Side-chain chemistry of an antibody Fv against a DUF982 protein

The site on this DUF982 domain-containing protein, from the Rhizobium/Agrobacterium group, mixes aromatic and aliphatic side chains with charged ones across helices and loops. A binder has to cover the greasy surface while leaving the polar groups either a partner or access to water. All structures and binding outcomes described here come from computation, and none has been measured.

Target sequence: MYPDLPVFIKPLEVEIDGIDQYRHAETAQDLAAMLLGGKWPKSAGGKFHTALWRSMEAIEWYVDADTARAAFVEAAHEVGMHVLPDDMAEIKKAS

Starting Fv: VH: DVQLQESGPGLVKPSQSLSLTCTVTGYSISRILLWNWIRQFPGNKLEWMGYIGNEDVTNYNPSLKSRISITRDTSKNQFFLQLNSVTTEDTATYYCAISASGGEYWGQGTLVTVSA VL: DIVLTQSPTIMSVSPGEKVTLTCSASSSSISGYLYWYQQKPGSSPKVWIYSTNKLVSGVPARFSGSGSGTSYSLTISSMEAEDAASYFCLQVLSVPLTFGGGTKLELK

Predicted complex (target, then binder):
Amino acid sequence: MYPDLPVFIKPLEVEIDGIDQYRHAETAQDLAAMLLGGKWPKSAGGKFHTALWRSMEAIEWYVDADTARAAFVEAAHEVGMHVLPDDMAEIKKAS
Amino acid sequence: DVQLQESGPGLVKPSQSLSLTCTVTGYSISRILLWNWIRQFPGNKLEWMGYIGNEDVTNYNPSLKSRISITRDTSKNQFFLQLNSVTTEDTATYYCAISASGGEYWGQGTLVTVSA
Amino acid sequence: DIVLTQSPTIMSVSPGEKVTLTCSASSSSISGYLYWYQQKPGSSPKVWIYSTNKLVSGVPARFSGSGSGTSYSLTISSMEAEDAASYFCLQVLSVPLTFGGGTKLELK
């Protein structure tokens, strides 16, 4: 068993701390911690499972970090959270 | 090395609860992990029962949701399965399994027979 | 629930022969979410192939995985005695996670 190394993603900010309240993530470990943390809605749907599973796979180096990031963004959208920079165009349209 | 060991009663009466413990050595369960229970029926069919993660986040097989509970005790480095209202159809070999750095680890399994 | 169908239930193969085991999914794309497990008698299942076609470290190069859509395969290019085991596919795309019924591979 070798030590846990950070698995870097393209950085993102997710609206997890309330309306317009974003939290930074830069590793697959950060993604997993957010999904497993108390701020993630308990009624999360099927995309929650997919994001969590992909994040664990990335931490174990079974999939690349971009795969985990993409699944995380889908899980955030499923529960109504915006992700930056991914959603910048949509946020501008709505305002 | 990471090792998992299932323990609990091998015989349970119908309508009672099945309770199993998975003891983990060589790795702390306080790390970011998913902790699974899987069972294998006579005839070798496998069924995923559920997982628990950090902060006690759980996901259960809907076929078991009214009867299943997965919990953990980080101070003992253990996680637990409870299955209520068992029938003879719950007779199976029960496995605990985790995904950890460098691989997926399974216990050796424990046979639980549900019989009067 | 996504149903995975594996057939045949038992397959007998002579040493050196090519083996192809199949796994059919009941719906939607599970590519990238399909695992294969190997299980020998008296032992727990072991993950063998992940993400349809990626070999777990230590798995012999004679193994390969393929597939897309609803149809997936595990192939052994040349059967060895140590390959006699039961093989299960697993999908992890959606809850509940579901296994196929398994194929028991025997050496003839």
């Amino acid at each position: 068993m070798y030590p846990d190394l950070p698995v870097f993603i393209k950085p993102l900010e997710v609206e997890i701390d309330g309306i317009d309240q974003y939290r930074h993530a830069e590793t697959a470990q950060d993604l997993a911690a957010m999904l497993l943390g108390g701020k993630w809605p308990k009624s999360a749907g099927g995309k929650f499972h997919t994001a969590l599973w992909r994040s664990m796979e990335a931490i174990e180096w079974y999939v690349d970090a971009d795969t985990a990031r993409a699944a995380f963004v889908e899980a955030a959208h499923e529960v109504g959270m915006h992700v930056l920079p991914d959603d910048m165009a949509e946020i501008k349209k709505a305002s | 090395d990471v090792q998992l060991q299932e323990s609990g009663p091998g015989l349970v009466k119908p309508s009672q609860s099945l309770s199993l413990t998975c003891t983990v050595t060589g790795y702390s369960i306080s790390r970011i992990l998913l902790w699974n229970w899987i069972r294998q029926f006579p005839g070798n069919k496998l069924e995923w029962m559920g997982y628990i993660g950090n902060e006690d986040v759980t996901n259960y097989n809907p076929s078991l949701k009214s009867r299943i509970s997965i919990t953990r005790d980080t101070s003992k480095n253990q996680f637990f399965l409870q299955l209520n209202s068992v029938t003879t159809e719950d007779t199976a070999t029960y496995y605990c399994a985790i995904s950890a750095s460098g691989g997926e680890y399974w216990g050796q399994g424990t046979l639980v027979t549900v019989s009067a | 629930d996504i149903v995975l169908t594996q057939s045949p239930t038992i397959m007998s193969v002579s040493p050196g022969e090519k083996v192809t085991l199949t796994c059919s999914a009941s719906s939607s794309s599970i590519s990238g979410y399909l695992y294969w497990y190997q299980q020998k008698p008296g032992s727990s299942p072991k993950v063998w192939i992940y993400s349809t076609n990626k070999l777990v470290s230590g798995v012999p190069a004679r193994f390969s995985g393929s597939g897309s859509g609803t149809s997936y395969s595990l192939t052994i290019s040349s059967m060895e005695a140590e390959d006699a085991a039961s093989y299960f596919c697993l999908q992890v795309l959606s809850v509940p996670l579901t296994f196929g019924g398994g194929t028991k591979l025997e050496l003839k």

Residues are numbered sequentially along each chain, not by an antibody convention. Each variant is made from, and compared with, the running best, initially the starting Fv.

For the heavy-chain L33F and light-chain L93Q variant, predicted binding is about unchanged. The phenylalanine reaches target M1, P3 and E60, where leucine only grazed M56, and the glutamine makes a backbone hydrogen bond with target T50. Lost CDR-H2 contacts with target L36 and L52 may offset these gains. Neither swap is kept.

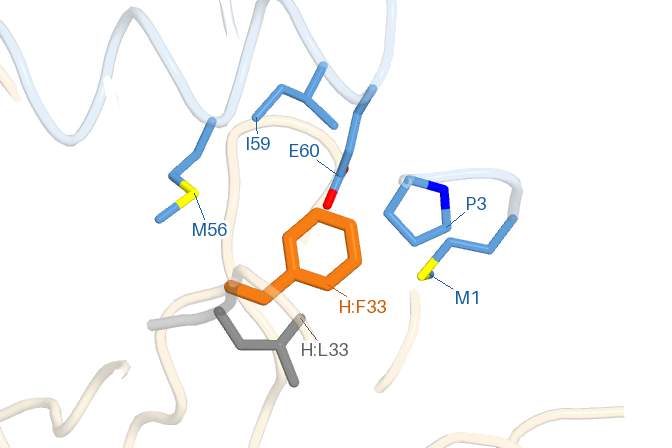
Heavy-chain L33F near target M1, P3, M56 and E60, with the old side chain gray, the new one orange and target residues blue. The close-ups each come from a single predicted structure, whose polar contacts are dashed; the description keeps to bonds found in a majority of the models.

Following heavy-chain A100I and S101Q, the Fv is predicted to bind more strongly. Serine 101 hydrogen-bonded to target D4, whereas the longer glutamine lies against D4, L5 and I59 and bonds to the L5 backbone. Heavy-chain R31 also gains a bond to the backbone of target Y2. Position 100 only brushes target E60 either way, so glutamine is the likelier contributor, though it is not tested alone. Both swaps carry forward.

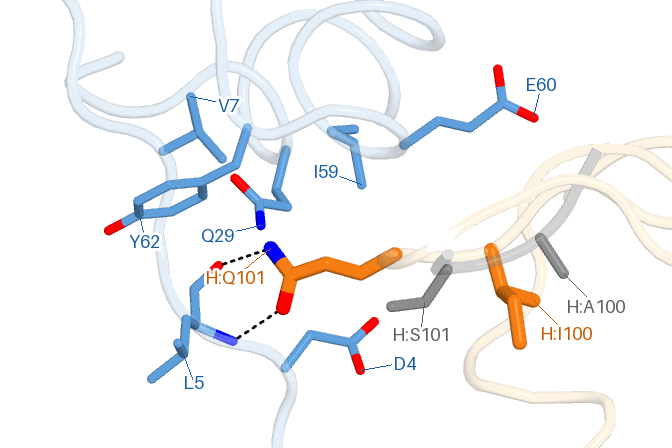
Heavy-chain A100I and S101Q with target D4, L5, I59 and E60.

Heavy-chain Y27T and G103A with light-chain Y35I produce far looser predicted binding than the running best, and are dropped. No reliable bound structure emerges. Light-chain Y35 had both packed against and hydrogen-bonded to target W53 and E57, and isoleucine offers neither ring nor hydroxyl. Blame remains uncertain, because heavy-chain Y27 had bonded to target D4 and G103 sat beside target E60 and W61.

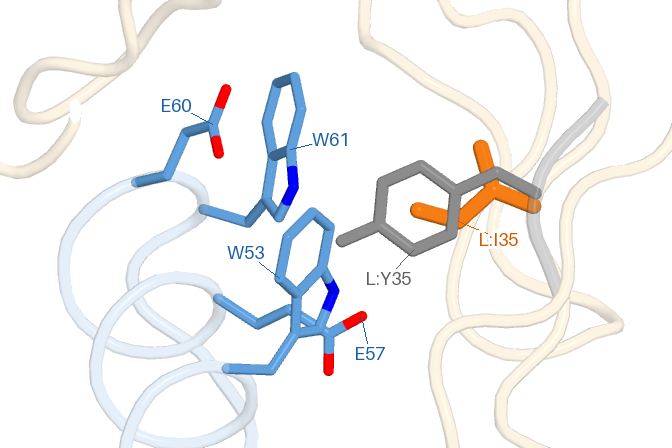
Light-chain Y35I with target W53, E57, E60 and W61.

For the light-chain L97W variant, predicted binding deteriorates sharply, and the complex cannot be modelled with confidence. This CDR-L3 leucine rests on target H49 and W53, probably in a space too small for an indole. Leucine stays.

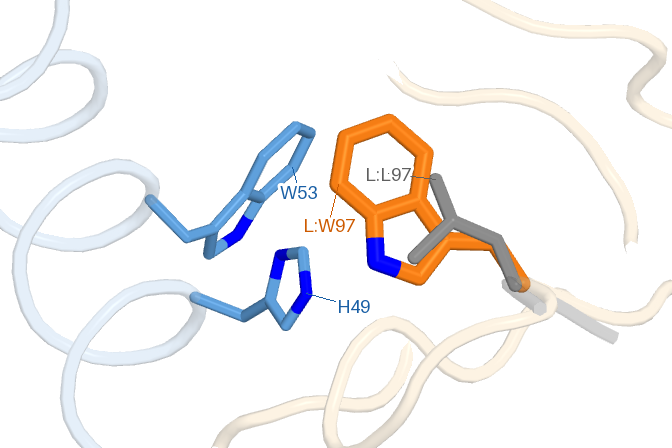
Light-chain L97W beside target H49 and W53.

Following heavy-chain N54V with light-chain K54N and V92Y, the Fv is expected to bind much more weakly. Previously, heavy-chain N54 touched target L36, light-chain K54 formed a salt bridge with target D64, and light-chain V92 sat against target W53 with a backbone bond to H49. Lost charge pairing or crowding by tyrosine could be responsible, but there is no dependable structure to consult. None is kept.

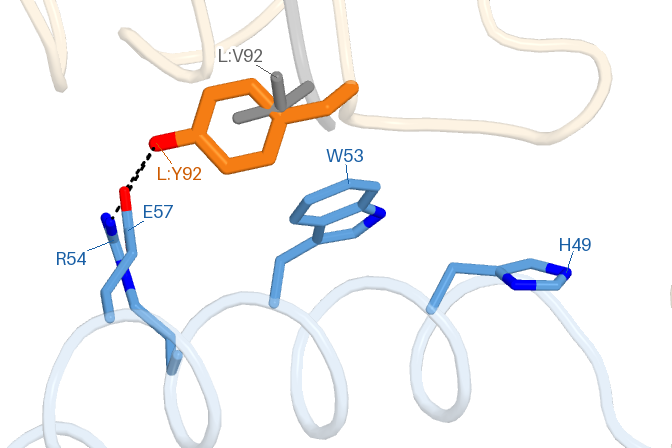
Light-chain V92Y with target H49, W53, R54 and E57.

Heavy-chain R31G and Q101E with light-chain L93A produce far looser computed binding and are discarded. Glycine gives up the arginine's salt bridge to target D4 and its bond to the Y2 backbone. Glutamate loses the bond to the target L5 backbone and puts negative charge near D4, so attraction plausibly turns into repulsion. The alanine loses only faint contact with target H49 and T50.

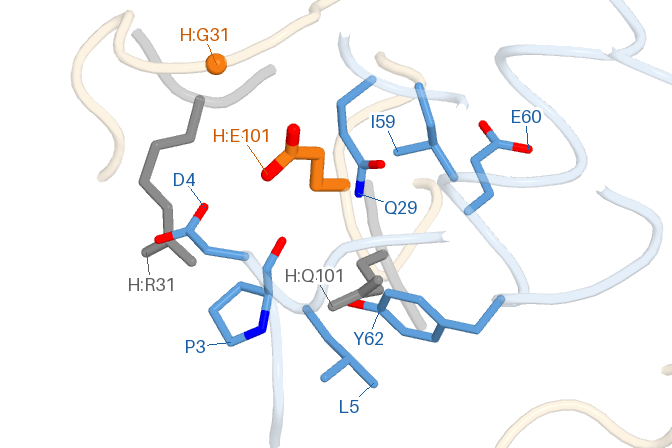
Heavy-chain R31G and Q101E around target D4, L5 and I59.

For the heavy-chain I100Q and E104F variant, modelled binding deteriorates. Phenylalanine removes a negative charge near target E60 and meets target W53, while glutamine settles against M1 and E60. However, the Fv shifts, breaking the hydrogen bonds from heavy-chain Y27, R31 and S99 to target D4, Y2 and E60, respectively. That cost seems to outweigh the local gains, and both swaps are left behind.

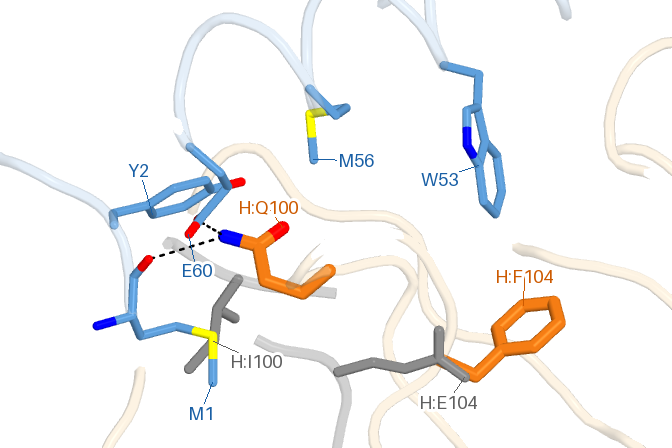
Heavy-chain I100Q and E104F near target M1, W53 and E60, with the earlier binder superimposed on the new pose.

Following heavy-chain Y27S and L33I with light-chain G32Y, the Fv is predicted to bind about as strongly as before. Isoleucine keeps contact with target A32 and adds M56 and I59, but serine loses the bond to D4, and heavy-chain N54 leaves target L36. The new tyrosine, like the glycine, hardly reaches target R54. Gains and losses may cancel, and the running best stands.

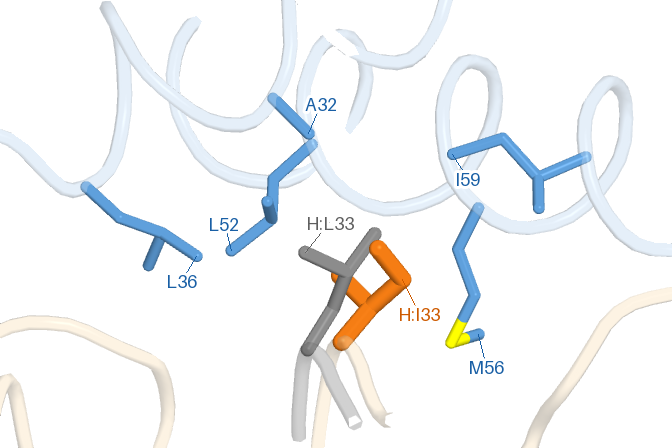
Heavy-chain L33I with target A32, M56 and I59.

Heavy-chain Q101R with light-chain Y35M produces looser predicted binding, and neither is kept. Arginine bonds to target Y62 but abandons the glutamine's contacts with D4, L5 and I59. Methionine still lies against target W53 but lacks the tyrosine's hydrogen bonds to W53 and E57. Either loss could explain the decline.

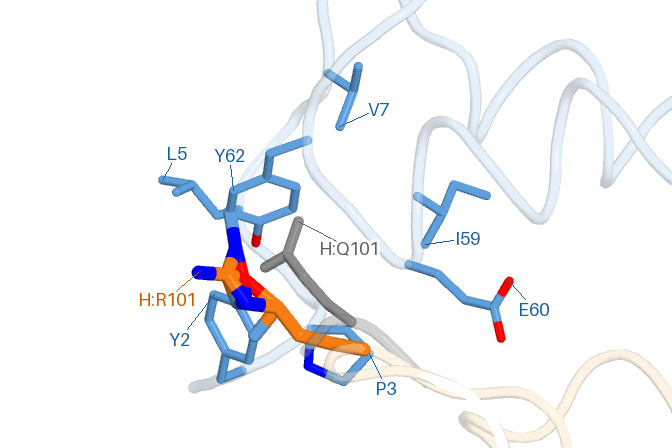
Heavy-chain Q101R with target L5, I59 and Y62.

For the heavy-chain S99N variant, computed binding persists essentially unchanged. Asparagine preserves the hydrogen bond to target E60 and moves its packing from E60 to M56, suggesting that either small polar residue can serve here. Serine stays.

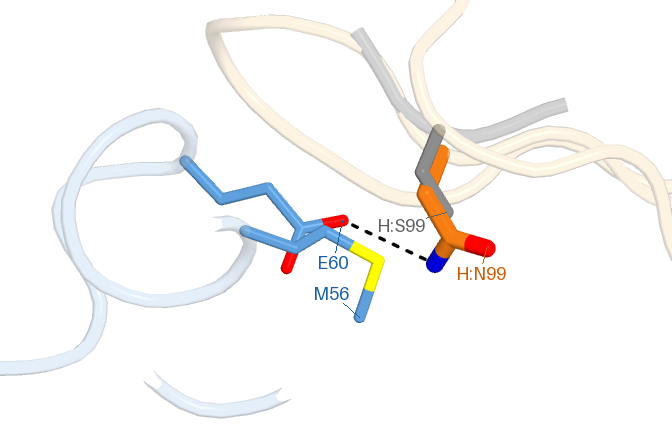
Heavy-chain S99N beside target M56 and E60.

Following heavy-chain G53F, the Fv is predicted to bind more strongly. This CDR-H2 glycine scarcely reached target L36, whereas the phenyl ring covers L36, L52 and M56. Burying that hydrophobic patch probably supplies the gain, even though heavy-chain Y27 loses its bond to target D4 and S99 its packing against target E60. The swap carries forward.

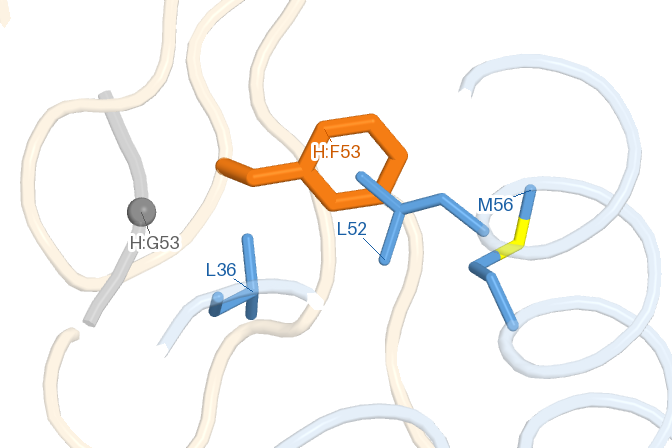
Heavy-chain G53F with target L36, L52 and M56.

Light-chain L93T produces looser modelled binding than the running best. Leucine only skimmed target H49 and T50, and threonine adds a backbone hydrogen bond with T50, so the contacts do not explain the result. Leucine remains.

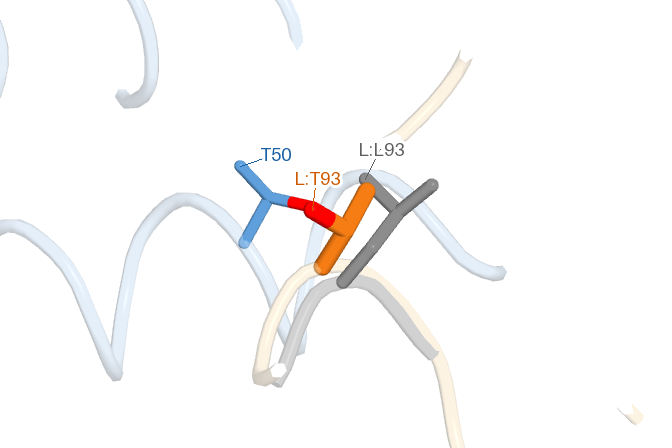
Light-chain L93T beside target T50.

For the heavy-chain Q101P variant, predicted binding deteriorates greatly. Proline touches target I59 and E60 but gives up packing against D4, L5 and Y62 and hydrogen bonds to the L5 and I59 backbones. Light-chain V47 and V56 also lose target W61. Proline cannot donate a hydrogen bond, and its ring may reshape CDR-H3. Glutamine is retained.

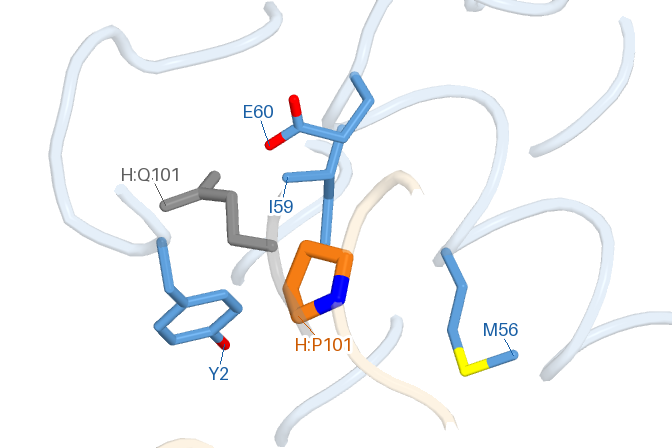
Heavy-chain Q101P near target I59 and E60, with the earlier binder superimposed on the new pose.

Following heavy-chain L34V and G103V with light-chain Y33H, the Fv is expected to bind more weakly. The shorter valine at 34 keeps target M56 but loses W53, and histidine keeps target R54 but loses T50. Valine at 103 finds no lasting contact, while nearby heavy-chain Q101 trades target D4 and L5 for a backbone bond with E60. Thinner packing and a disturbed loop may both contribute. All are dropped.

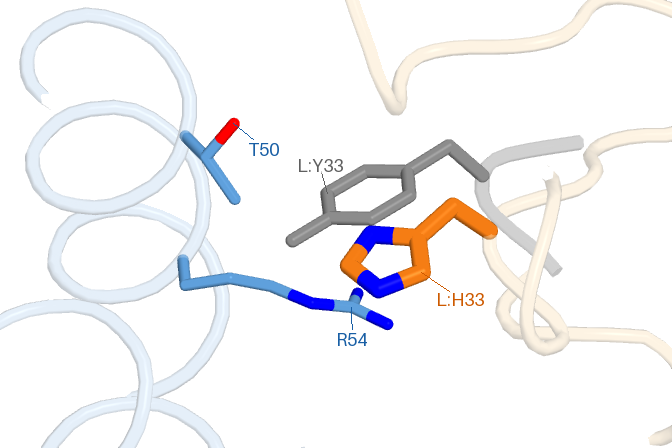
Light-chain Y33H with target T50 and R54.

Heavy-chain Y27H, F53W and G102N produce tighter predicted binding, and all carry forward. The indole keeps target L36, L52 and M56 and extends to the target's own W53. Histidine only grazes target Y2, as tyrosine did D4, and position 102 keeps its main-chain bond with target E60. Elsewhere, heavy-chain S28 gains target Y2 and light-chain V95 loses target H49. Broader hydrophobic coverage is a plausible cause, although the swaps are not separated.

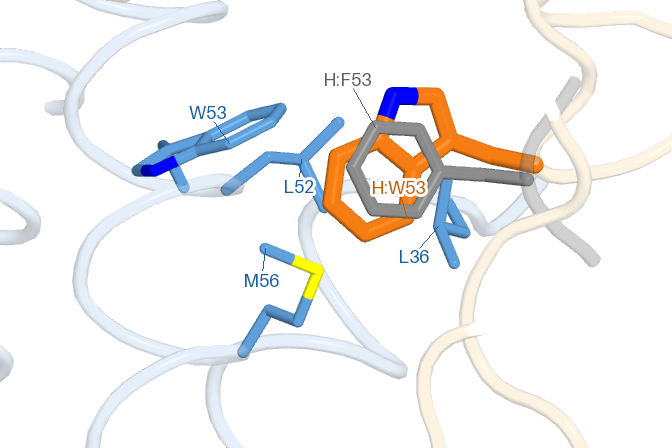
Heavy-chain F53W with target L36, L52, W53 and M56.

For the heavy-chain L33I and W53F variant, computed binding deteriorates, and neither swap is kept. Phenylalanine falls short of target W53, and isoleucine loses the contacts that leucine now makes with M56 and I59. Heavy-chain Y51 and N54 lose hydrogen bonds to target H49 and L36, and a new salt bridge from heavy-chain R31 to target D30 apparently does not compensate. This fits a preference for tryptophan, but L33I, though tolerated earlier, may share the cost.

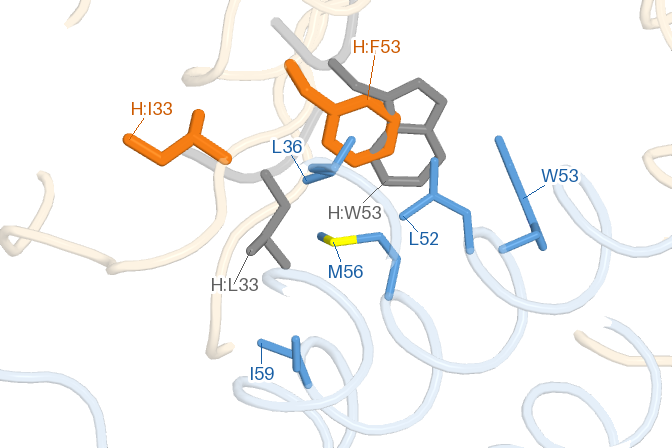
Heavy-chain L33I and W53F with target L36, L52, W53, M56 and I59.

Following heavy-chain D56N with light-chain V92A and L97P, the Fv is predicted to bind far more weakly. Neutral asparagine forfeits the salt bridge to target K42. Alanine still meets target W53 but loses the backbone bond to H49, and proline hardly reaches W53. Light-chain Y35 also stops packing against that tryptophan, suggesting a wider loosening around it. The running best stands.

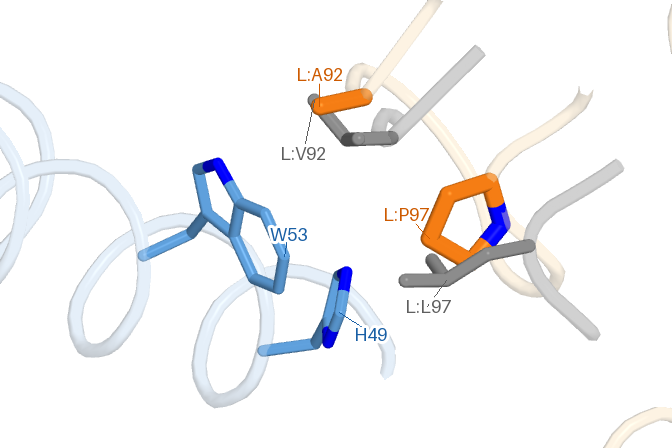
Light-chain V92A and L97P with target H49 and W53.

Light-chain L93H produces looser predicted binding and is not kept. Histidine makes the same glancing contact with target H49 and T50 as leucine, while heavy-chain N102 gains target Y62 and light-chain V95 regains target H49. These contacts do not account for the decline.

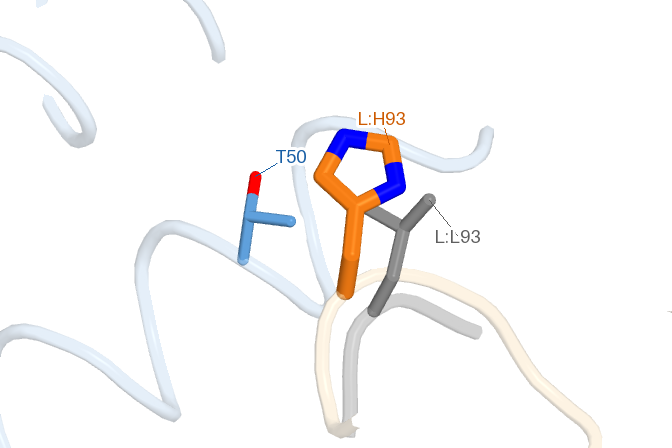
Light-chain L93H beside target T50.

The best design overall carries heavy-chain Y27H, G53W, A100I, S101Q and G102N, with the light chain unchanged. Its predicted binding is far better than that of the starting Fv, and its interface is modelled with confidence.

Final Fv: VH: DVQLQESGPGLVKPSQSLSLTCTVTGHSISRILLWNWIRQFPGNKLEWMGYIWNEDVTNYNPSLKSRISITRDTSKNQFFLQLNSVTTEDTATYYCAISIQNGEYWGQGTLVTVSA VL: DIVLTQSPTIMSVSPGEKVTLTCSASSSSISGYLYWYQQKPGSSPKVWIYSTNKLVSGVPARFSGSGSGTSYSLTISSMEAEDAASYFCLQVLSVPLTFGGGTKLELK

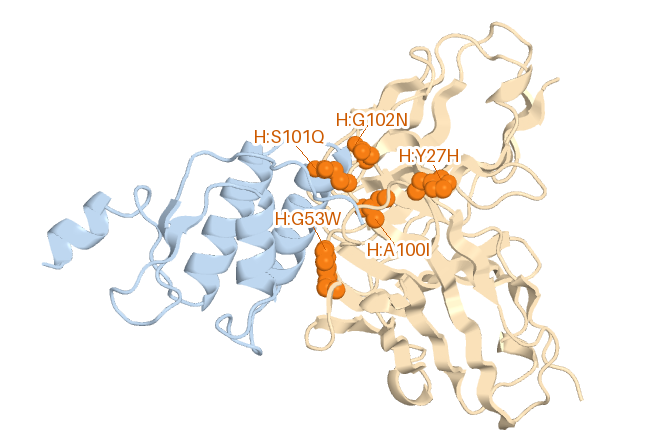
The whole final complex, with the target pale blue, the binder pale orange and side chains that differ from the start as orange spheres.

The predictions favor a large aromatic at heavy-chain 53, covering target L36, L52 and M56. Phenylalanine helps on its own, and tryptophan, which also reaches target W53, appears preferable, though it is tested only alongside other swaps. They also favor glutamine at heavy-chain 101, a long, neutral side chain that bonds to the target L5 backbone. Proline there is strongly disfavored, and glutamate and arginine appear only in combinations predicted to bind more weakly.

Around target W53, the favored design keeps aliphatic side chains at heavy-chain L34 and light-chain V92 and L97, plus hydrogen-bonding tyrosines at heavy-chain 51 and light-chain 35. Light-chain Y33 covers neighboring target T50 and R54. Complementary charges pair heavy-chain R31 with target D4, heavy-chain D56 with target K42, and light-chain K54 with target D64. Support for most of these comes from modelled contacts and combined swaps, so their individual worth is uncertain. Target E60 is met by the CDR-H3 backbone and a small polar residue at heavy-chain 99.

The predictions argue against tryptophan at light-chain 97, added negative charge near target D4, and trimming the side chains around target W53. They also prefer leucine to threonine or histidine at light-chain 93, despite how little of the target it touches.